A nanobody against a mycobacterial HMA domain

A glutamate juts from an exposed strand of the target, an HMA domain-containing protein from Mycobacteriaceae. It has acidic neighbors, and the helix beside it offers a mix of charged and nonpolar side chains. Every structure and outcome here is computed, so the verdicts come from a model's prediction of the interface and not from an experiment.

Target sequence: MSQQTFMVTGLHCQSCVRVVSGALTELPGVGAVEVDLDAEGASAVRVDTAAHLTTEQVRAALADEGDYIVVS

Starting nanobody: EVQLVESGGGVVQPGGSLRLSCAASGFPSIPDIMYWYRQAAGIERELIASITDGGATAYVDSVKGRFTISRDNSENTMYLQMNSLRAEDTGLYYCAALTFTDRTPNHLRAELYWGQGTLVTVSS

Predicted starting complex, target first:
């Protein structure tokens, strides 16, 4: 397992955080997701994964859930 | 200690039925979502069914109408009723559970746990 961090905007409440976290755990190799919510800007999304995730994989997983922007 | 223990696998003829169980223990609260996955030899593990703590279910097309997922939140146990079994249903069946924990209003952890699997063999 290794940890990757993605900065994601659009997370303004706990329910959005649960939706995003749930979507990311369903990606192959992901064991855990931690989110530090920053309602003013980009929230840190830390993913414990056995496989390297690309930004595009993360964007695709979030696309069906709402207007979430991966900025890094 | 968090554990997921599958049981109920075995050998059955085509057209037969099996009921799998997954007992969850050591969780501080019931898991938010539970899943059944299966893995046939030489193939990647595939999700086949899911159920939320509120009872909402989802299935892949290949098992719809034949398999039924359920859970008993008071016993913290999930089930998979498998009917009209086919040879292609042969494989290891894994239980998985997703939990959310809120450490503060601005911090959330989602974690996925796995069982060891139970073998289902459909052969004549």
């Amino acid at each position: 397992m290794s940890q990757q961090t993605f900065m994601v905007t659009g997370l303004h409440c706990q329910s959005c955080v649960r939706v995003v976290s749930g979507a990311l755990t369903e990606l192959p190799g992901v064991g855990a997701v931690e989110v530090d919510l920053d309602a003013e800007g980009a929230s840190a999304v830390r993913v414990d994964t056995a496989a390297h995730l690309t930004t595009e994989q993360v964007r695709a997983a979030l696309a069906d859930e709402g207007d979430y922007i991966v900025v890094s | 200690e968090v554990q997921l223990v599958e049981s109920g696998g075995g050998v059955v003829q085509p057209g037969g039925s099996l009921r799998l169980s997954c007992a969850a223990s050591g969780f501080p609260s019931i898991p938010d979502i539970m899943y059944w996955y299966r893995q046939a030899a030489g193939i990647e593990r595939e999700l086949i069914a899911s159920i939320t703590d509120g009872g909402a279910t989802a299935y892949v097309d290949s098992v719809k109408g034949r398999f039924t997922i359920s859970r008993d939140n008071s016993e913290n146990t999930m089930y998979l009723q498998m009917n009209s079994l086919r040879a292609e249903d042969t494989g290891l069946y894994y239980c998985a559970a997703l939990t959310f924990t809120d450490r503060t209003p601005n911090h959330l952890r989602a974690e996925l746990y796995w069982g060891q699997g139970t073998l289902v063999t459909v052969s004549s």

Numbering runs sequentially along each chain, with no antibody scheme. The glutamate is the target's E34, and the nanobody's CDR3 loop lies alongside it like an extra strand. Binder residues 106, 108, 110 and 112 form backbone hydrogen bonds with target L37, V35, V33 and G31, respectively. Each variant is built on the parent sequence, the best design so far, and compared with it.

1. What does N106Y/R109W do in CDR3? Predicted binding is far weaker. In the parent sequence, N106 pairs with the backbone of target L37, while R109 forms salt bridges with target E34 and D48. The variant cannot be placed reliably, so its contacts are unknown. Losing a positive charge beside an acidic patch is a plausible cause, but the pair does not separate the two mutations.

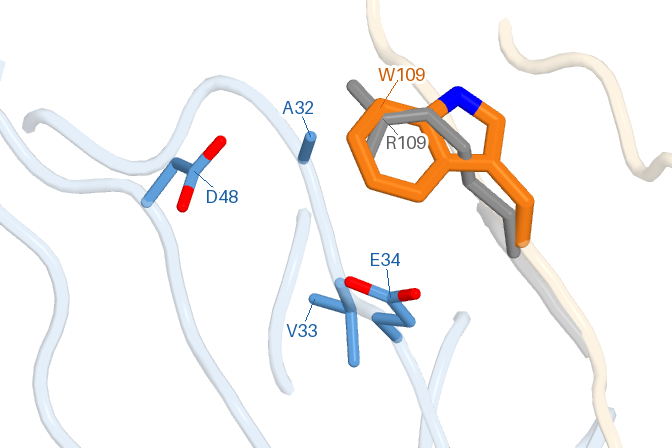
R109W near target E34 and D48, with the old side chain gray, the new one orange and target residues blue. These views use one predicted model apiece and draw its polar contacts as dashes; the description keeps to bonds found in a majority of the models.

2. Does shortening a CDR3 acid with E111D matter? The variant scores level with the parent sequence and is not kept. E111 rests against target A32, whereas the aspartate only grazes G31 and A32. Elsewhere, binder H107 gains a hydrogen bond to target E34.

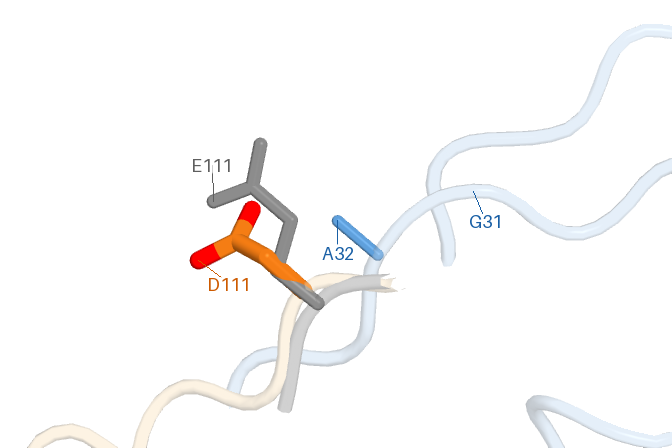
E111D beside target G31 and A32.

3. How does the conservative CDR3 pair L108I/R109K fare? It is predicted to be harmless, with no gain to carry forward. Position 108 keeps its backbone bond and shifts its packing from target V17 and R18 to Q14 and V17. K109 still lies against target E34 but lacks arginine's salt bridges, and binder R103 loses its bridge to E34 too. A long, positive side chain at 109 may be enough without those exact pairings.

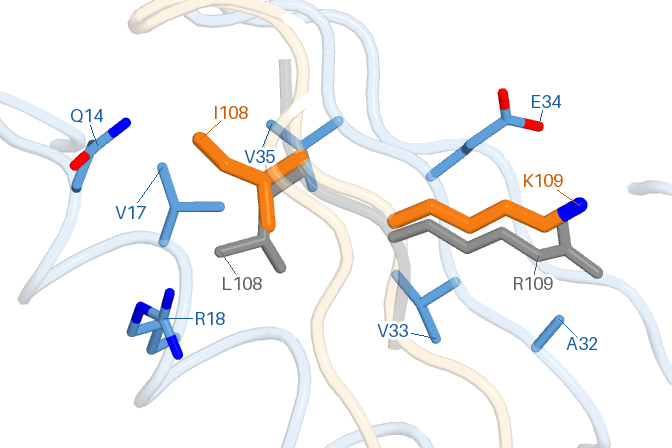
L108I/R109K with target Q14, V17, R18 and E34.

4. What about a small, polar replacement, R109N? This scores far below the parent sequence. The arginine reaches target E34 and D48, but with asparagine the model finds no dependable arrangement of the complex. Since lysine is tolerated, the likely problem is the loss of charge, reach or both.

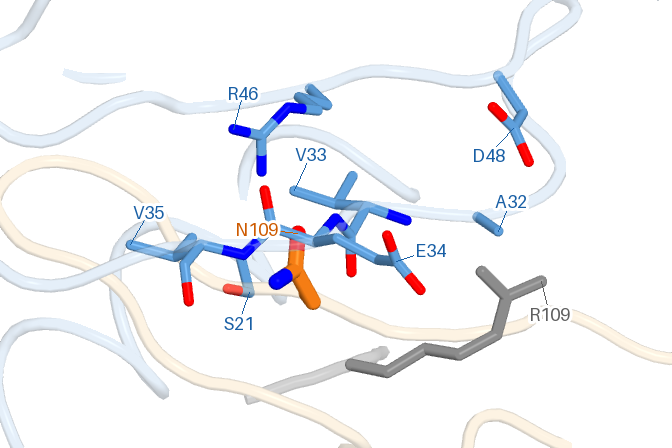
R109N, laid onto the parent sequence's pose, near target E34, R46 and D48.

5. Can CDR3 take adjacent aromatics, R109W/A110F? The pair is predicted to be very harmful. It removes the arginine facing the target's acids and enlarges an alanine that sits against target S21. No trustworthy pose emerges, and either mutation could be responsible.

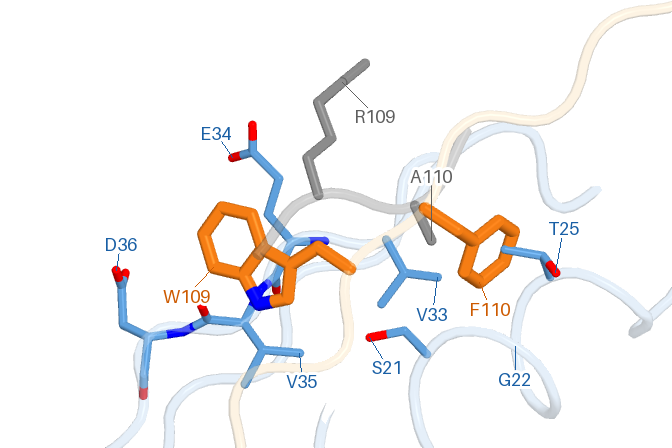
R109W/A110F, overlaid on the parent sequence's pose, with target S21, T25, V33 and E34.

6. What happens with H107T in CDR3? Predicted binding is stronger, and the variant becomes the parent sequence. Like histidine, threonine packs against target E34 and hydrogen-bonds to D36, while binder D102 loses its salt bridge to target R18. These contacts do not explain the gain. One possibility is that threonine, a branched residue common in strands, favors the extended shape of this stretch.

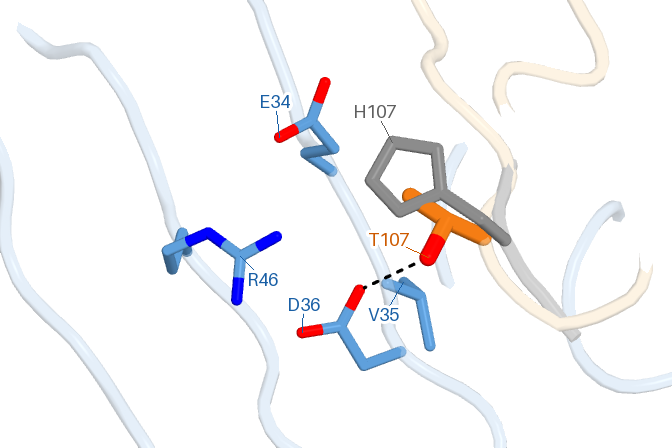
H107T beside target E34, V35 and D36.

7. How does A110Y fare by itself? It scores far below the parent sequence. A110 pairs with the backbone of target V33 and points its methyl group at S21 on the helix. The tyrosine variant has no reliable pose to inspect, but a large ring probably cannot fit there while the backbones stay paired.

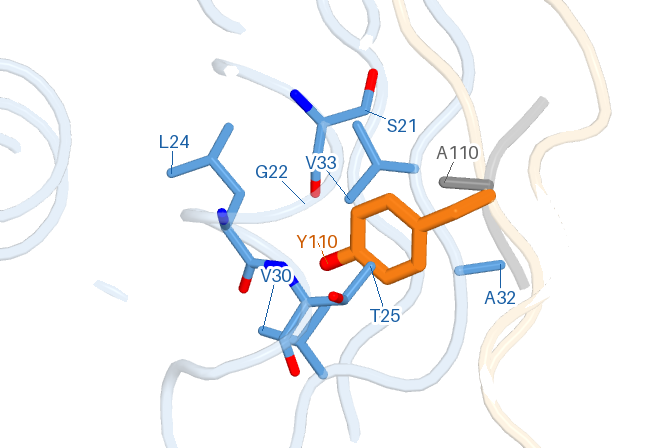
A110Y, placed on the parent sequence's pose, among target S21, T25 and V33.

8. What is the effect of P105A/A110V in CDR3? Predicted binding is weaker. A105 retains proline's backbone hydrogen bond to target Q14, and V110 keeps alanine's contacts while also reaching target T25. However, binder R109 loses its salt bridge to target E34, and binder E111 comes away from target A32. Valine may nudge the strand out of position, though losing proline's rigidity could also contribute.

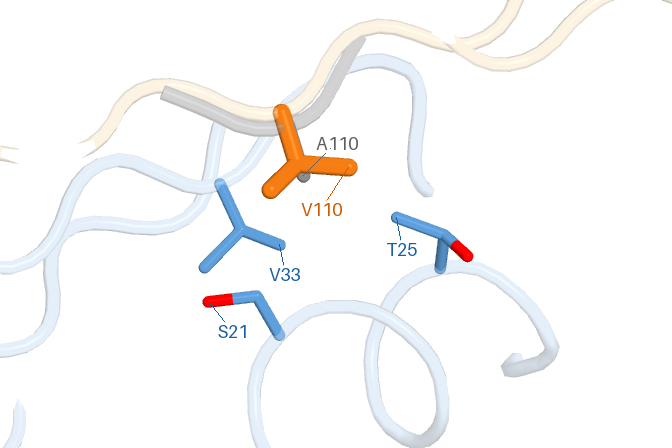
A110V with target S21, T25 and V33.

9. Over in CDR1, what does D32W do? The mutation is predicted to be harmful. Aspartate forms a salt bridge with R18 on the target helix, and tryptophan simply lies against that arginine. Binder Y35 and F100 gain packing on the helix, but P105 loses its bond to target Q14 and A110 its contact with target S21. The added surface seems a poor trade for the charge pair.

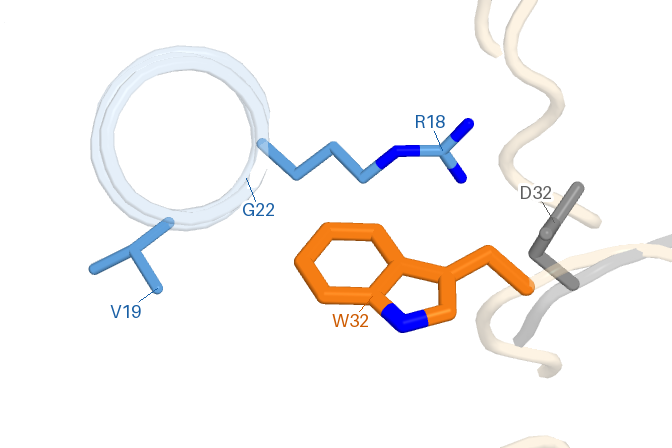
D32W near target R18, V19 and G22.

10. And replacing a CDR3 aspartate, with D102L? This variant scores above the parent sequence and takes its place. Both the old and new side chains only brush target Q14, so direct contacts offer no explanation. With its salt bridge already gone since variant 6, the aspartate may have been an unneeded charge near a largely acidic target.

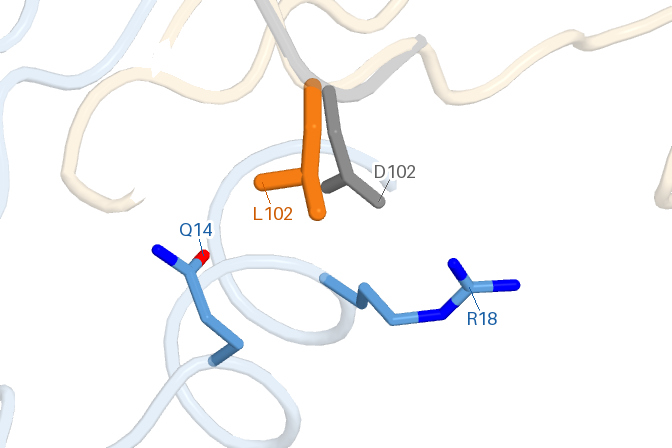
D102L near target Q14 and R18.

11. What comes of enlarging a residue in both CDR1 and CDR3, with D32E/L98W? Predicted binding weakens. E32 preserves the salt bridge to target R18. W98 keeps leucine's contact with target T25 and spreads onto V30, G31 and A32. Nearby, binder L112 gains packing on target G31, while binder E111 loses it on A32. The broader contact does not pay off, although neither mutation can be blamed alone.

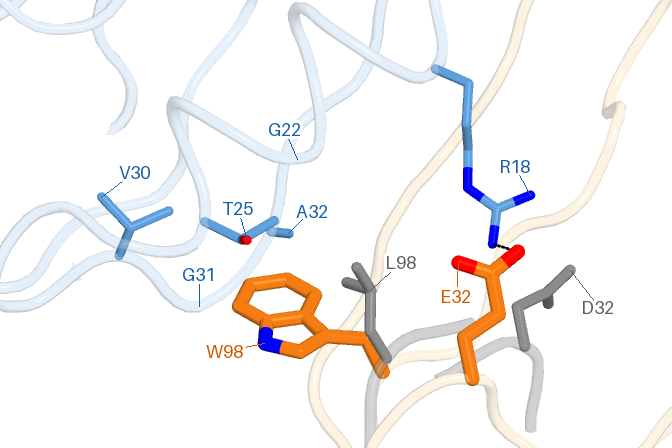
D32E/L98W with target R18, T25, V30, G31 and A32.

12. How does CDR3 respond to L98A/T107Y? The variant falls far below the parent sequence. A98 gives up leucine's hold on target T25 and finds no lasting replacement. Y107 lies across target E34, V35 and D36, with its hydrogen bond going to E34 instead of D36. Binder Y35 and L47 gain helix contacts, and E111 slips off target A32. A gap at 98, a bulky ring at 107 or both could account for the drop.

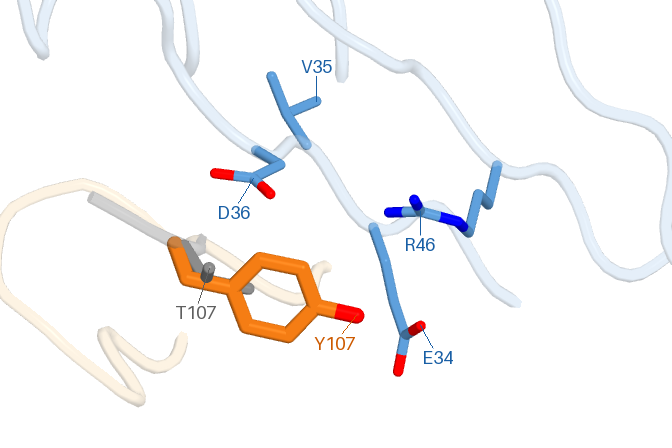
T107Y beside target E34, V35, D36 and R46.

13. What if a CDR2 mutation joins one in CDR3, as A58R/E111D? The pair is predicted to be helpful, and both mutations enter the parent sequence. A58 has no stable contact with the target, whereas arginine forms a salt bridge with E26 on the target helix. D111 again loosens the contact with target A32. E111D alone was neutral in an earlier background, which points toward position 58, but A58R is not tested by itself.

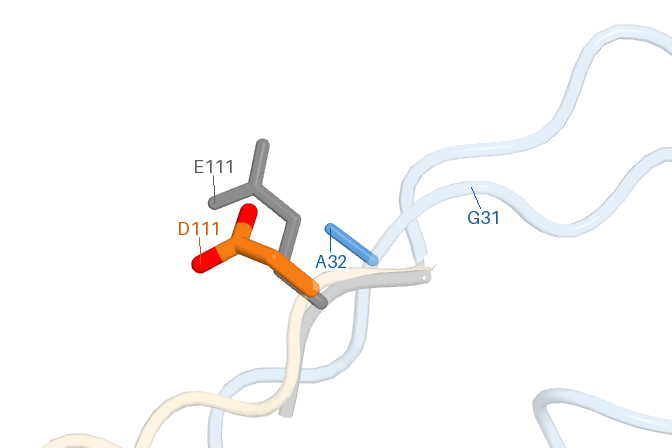
E111D next to target G31 and A32.

14. What does Y35R/L112Y, in CDR1 and CDR3, bring? Predicted binding is much weaker. Y35 only skims target T25 and E26, while R35 packs against E26 and forms a salt bridge with it. Y112 keeps the backbone bond to target G31 but moves its packing from G31 to T25. These contacts look reasonable and do not explain the loss, which could stem from either mutation.

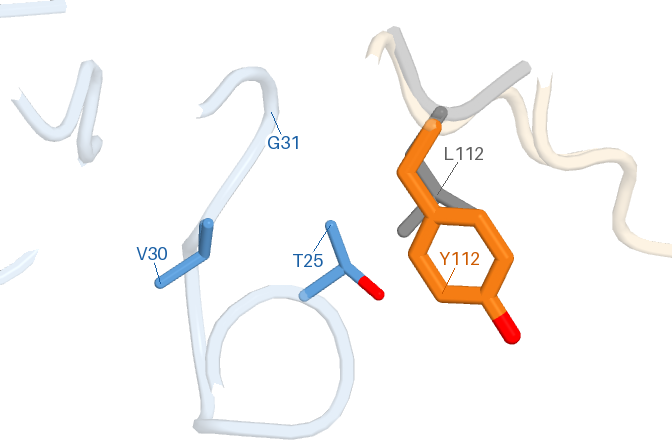
L112Y with target T25, V30 and G31.

15. What does N106Y do alone? It is predicted to be harmless, and the parent sequence stays as it is. Tyrosine makes the same backbone bond to target L37 as asparagine, an interaction that needs no particular side chain. This turns suspicion in variant 1 toward the other mutation.

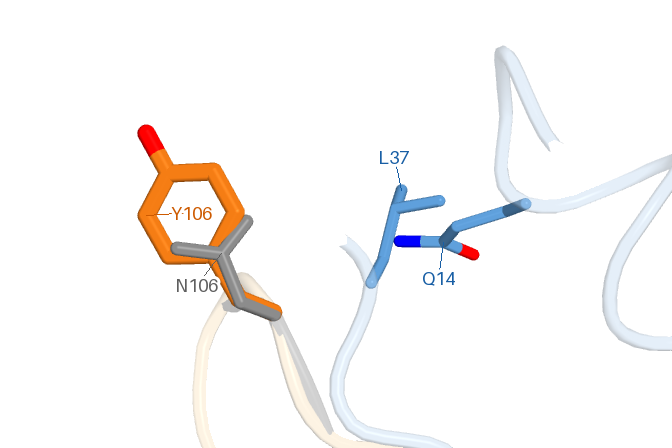
N106Y near target Q14 and L37.

16. And R109W alone? It scores far below the parent sequence. Arginine's packing and its salt bridges to target E34 and D48 disappear, leaving a tryptophan that scarcely meets the strand. New packing between binder L102 and target Q14 does not compensate. Taken with the lysine and asparagine variants, this suggests that the acidic patch needs a positive partner and that size is no substitute.

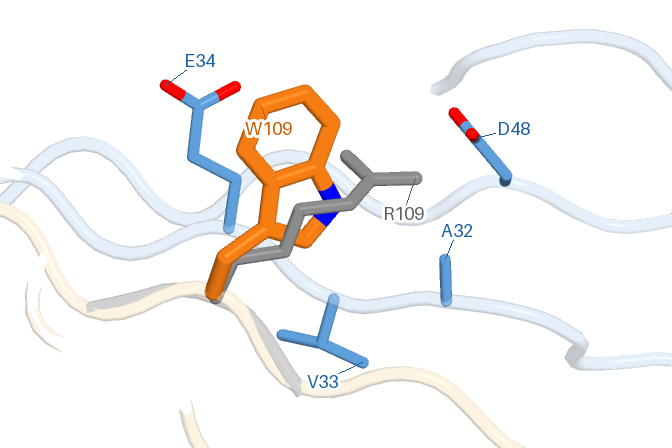
R109W with target A32, V33, E34 and D48.

17. Does it matter which basic residue sits in CDR2, as tested by R58K? Predicted binding is about the same, so R58 stays. Lysine loses the salt bridge to target E26 and makes no persistent contact. That bridge is therefore unlikely to be the whole story of variant 13, and a positive charge in the vicinity may be sufficient.

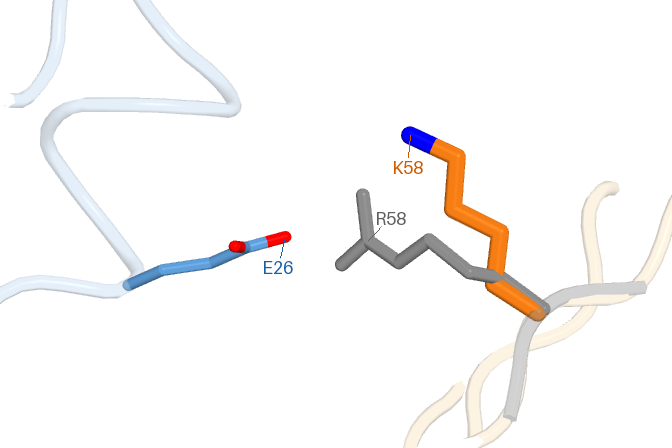
R58K near target E26.

18. What about N106T/L112K, at the two ends of the paired CDR3 stretch? The variant scores on a par with the parent sequence and is not adopted. The backbone bonds to target L37 and G31 both survive. K112 trades leucine's packing on G31 for packing on target T25 and a hydrogen bond to its backbone. Both positions appear to contribute mainly through the main chain.

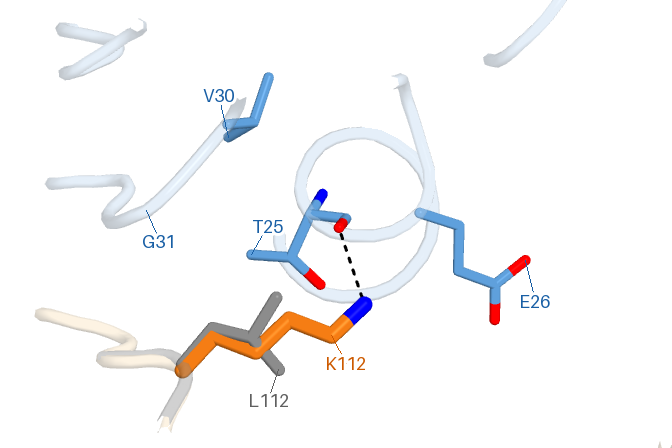
L112K among target T25, E26, V30 and G31.

19. How does R103K/N106Y in CDR3 compare? Predicted binding is essentially unchanged, and the parent sequence is retained. K103 reproduces arginine's salt bridge to target E34, and Y106 again keeps the backbone bond to target L37. Either basic residue seems to serve at 103.

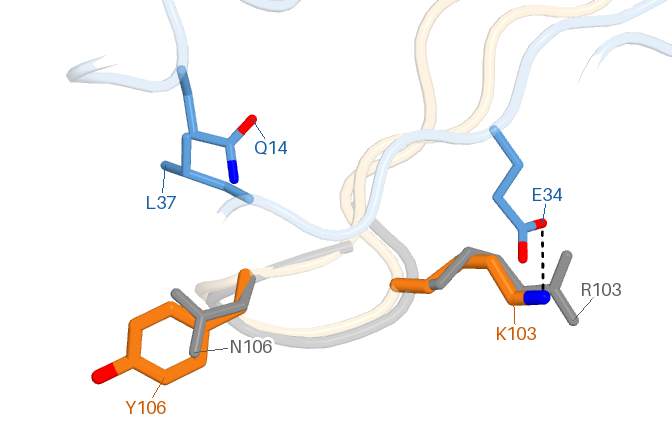
R103K/N106Y with target Q14, E34 and L37.

The best design overall is variant 13, which carries A58R/D102L/H107T/E111D relative to the start. Its predicted binding is far stronger than that of the starting nanobody, and its interface is modelled with confidence.

Final sequence: EVQLVESGGGVVQPGGSLRLSCAASGFPSIPDIMYWYRQAAGIERELIASITDGGATRYVDSVKGRFTISRDNSENTMYLQMNSLRAEDTGLYYCAALTFTLRTPNTLRADLYWGQGTLVTVSS

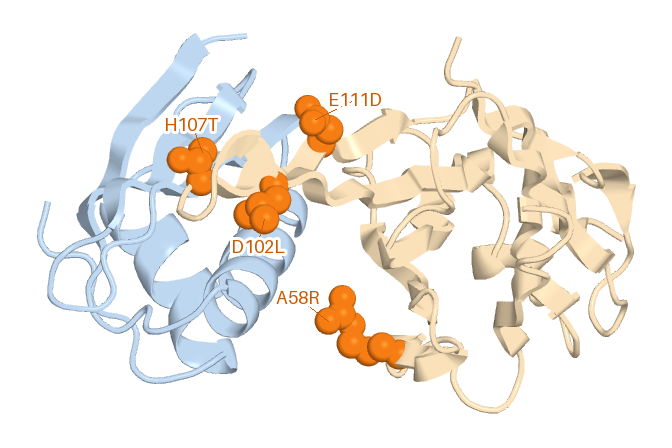
The whole final complex, with the target pale blue, the binder pale orange and the side chains that differ from the start as orange spheres.

The predictions favor a binder whose CDR3, from 106 to 112, pairs backbone to backbone with the target from G31 to L37. Along that stretch, the clearest preferences are a long, positive side chain at 109, facing target E34 and D48, and a small alanine at 110, facing the helix. Threonine is preferred to histidine at 107, and leucine or isoleucine at 108 covers target V17. Position 106 accepts varied side chains, 111 takes either acid, and 112 takes leucine or lysine.

Around that core, the favored binder offers complementary charges: aspartate at 32 for target R18, a basic residue at 103 for target E34 and probably another at 58 near target E26. Binder L98 and F100 supply packing against target T25 and R18, and leucine scores above aspartate at 102 despite making little contact.

The predictions argue against removing the charge at binder position 109, putting a large ring at 110 or replacing the aspartate at 32 with tryptophan. Resizing L98 and introducing Y35R, T107Y or L112Y also call for caution, although that evidence comes only from paired mutations. Extra contact is an unreliable guide on this target, where side chains that match the local charge and leave room for the backbones to pair tend to fare best.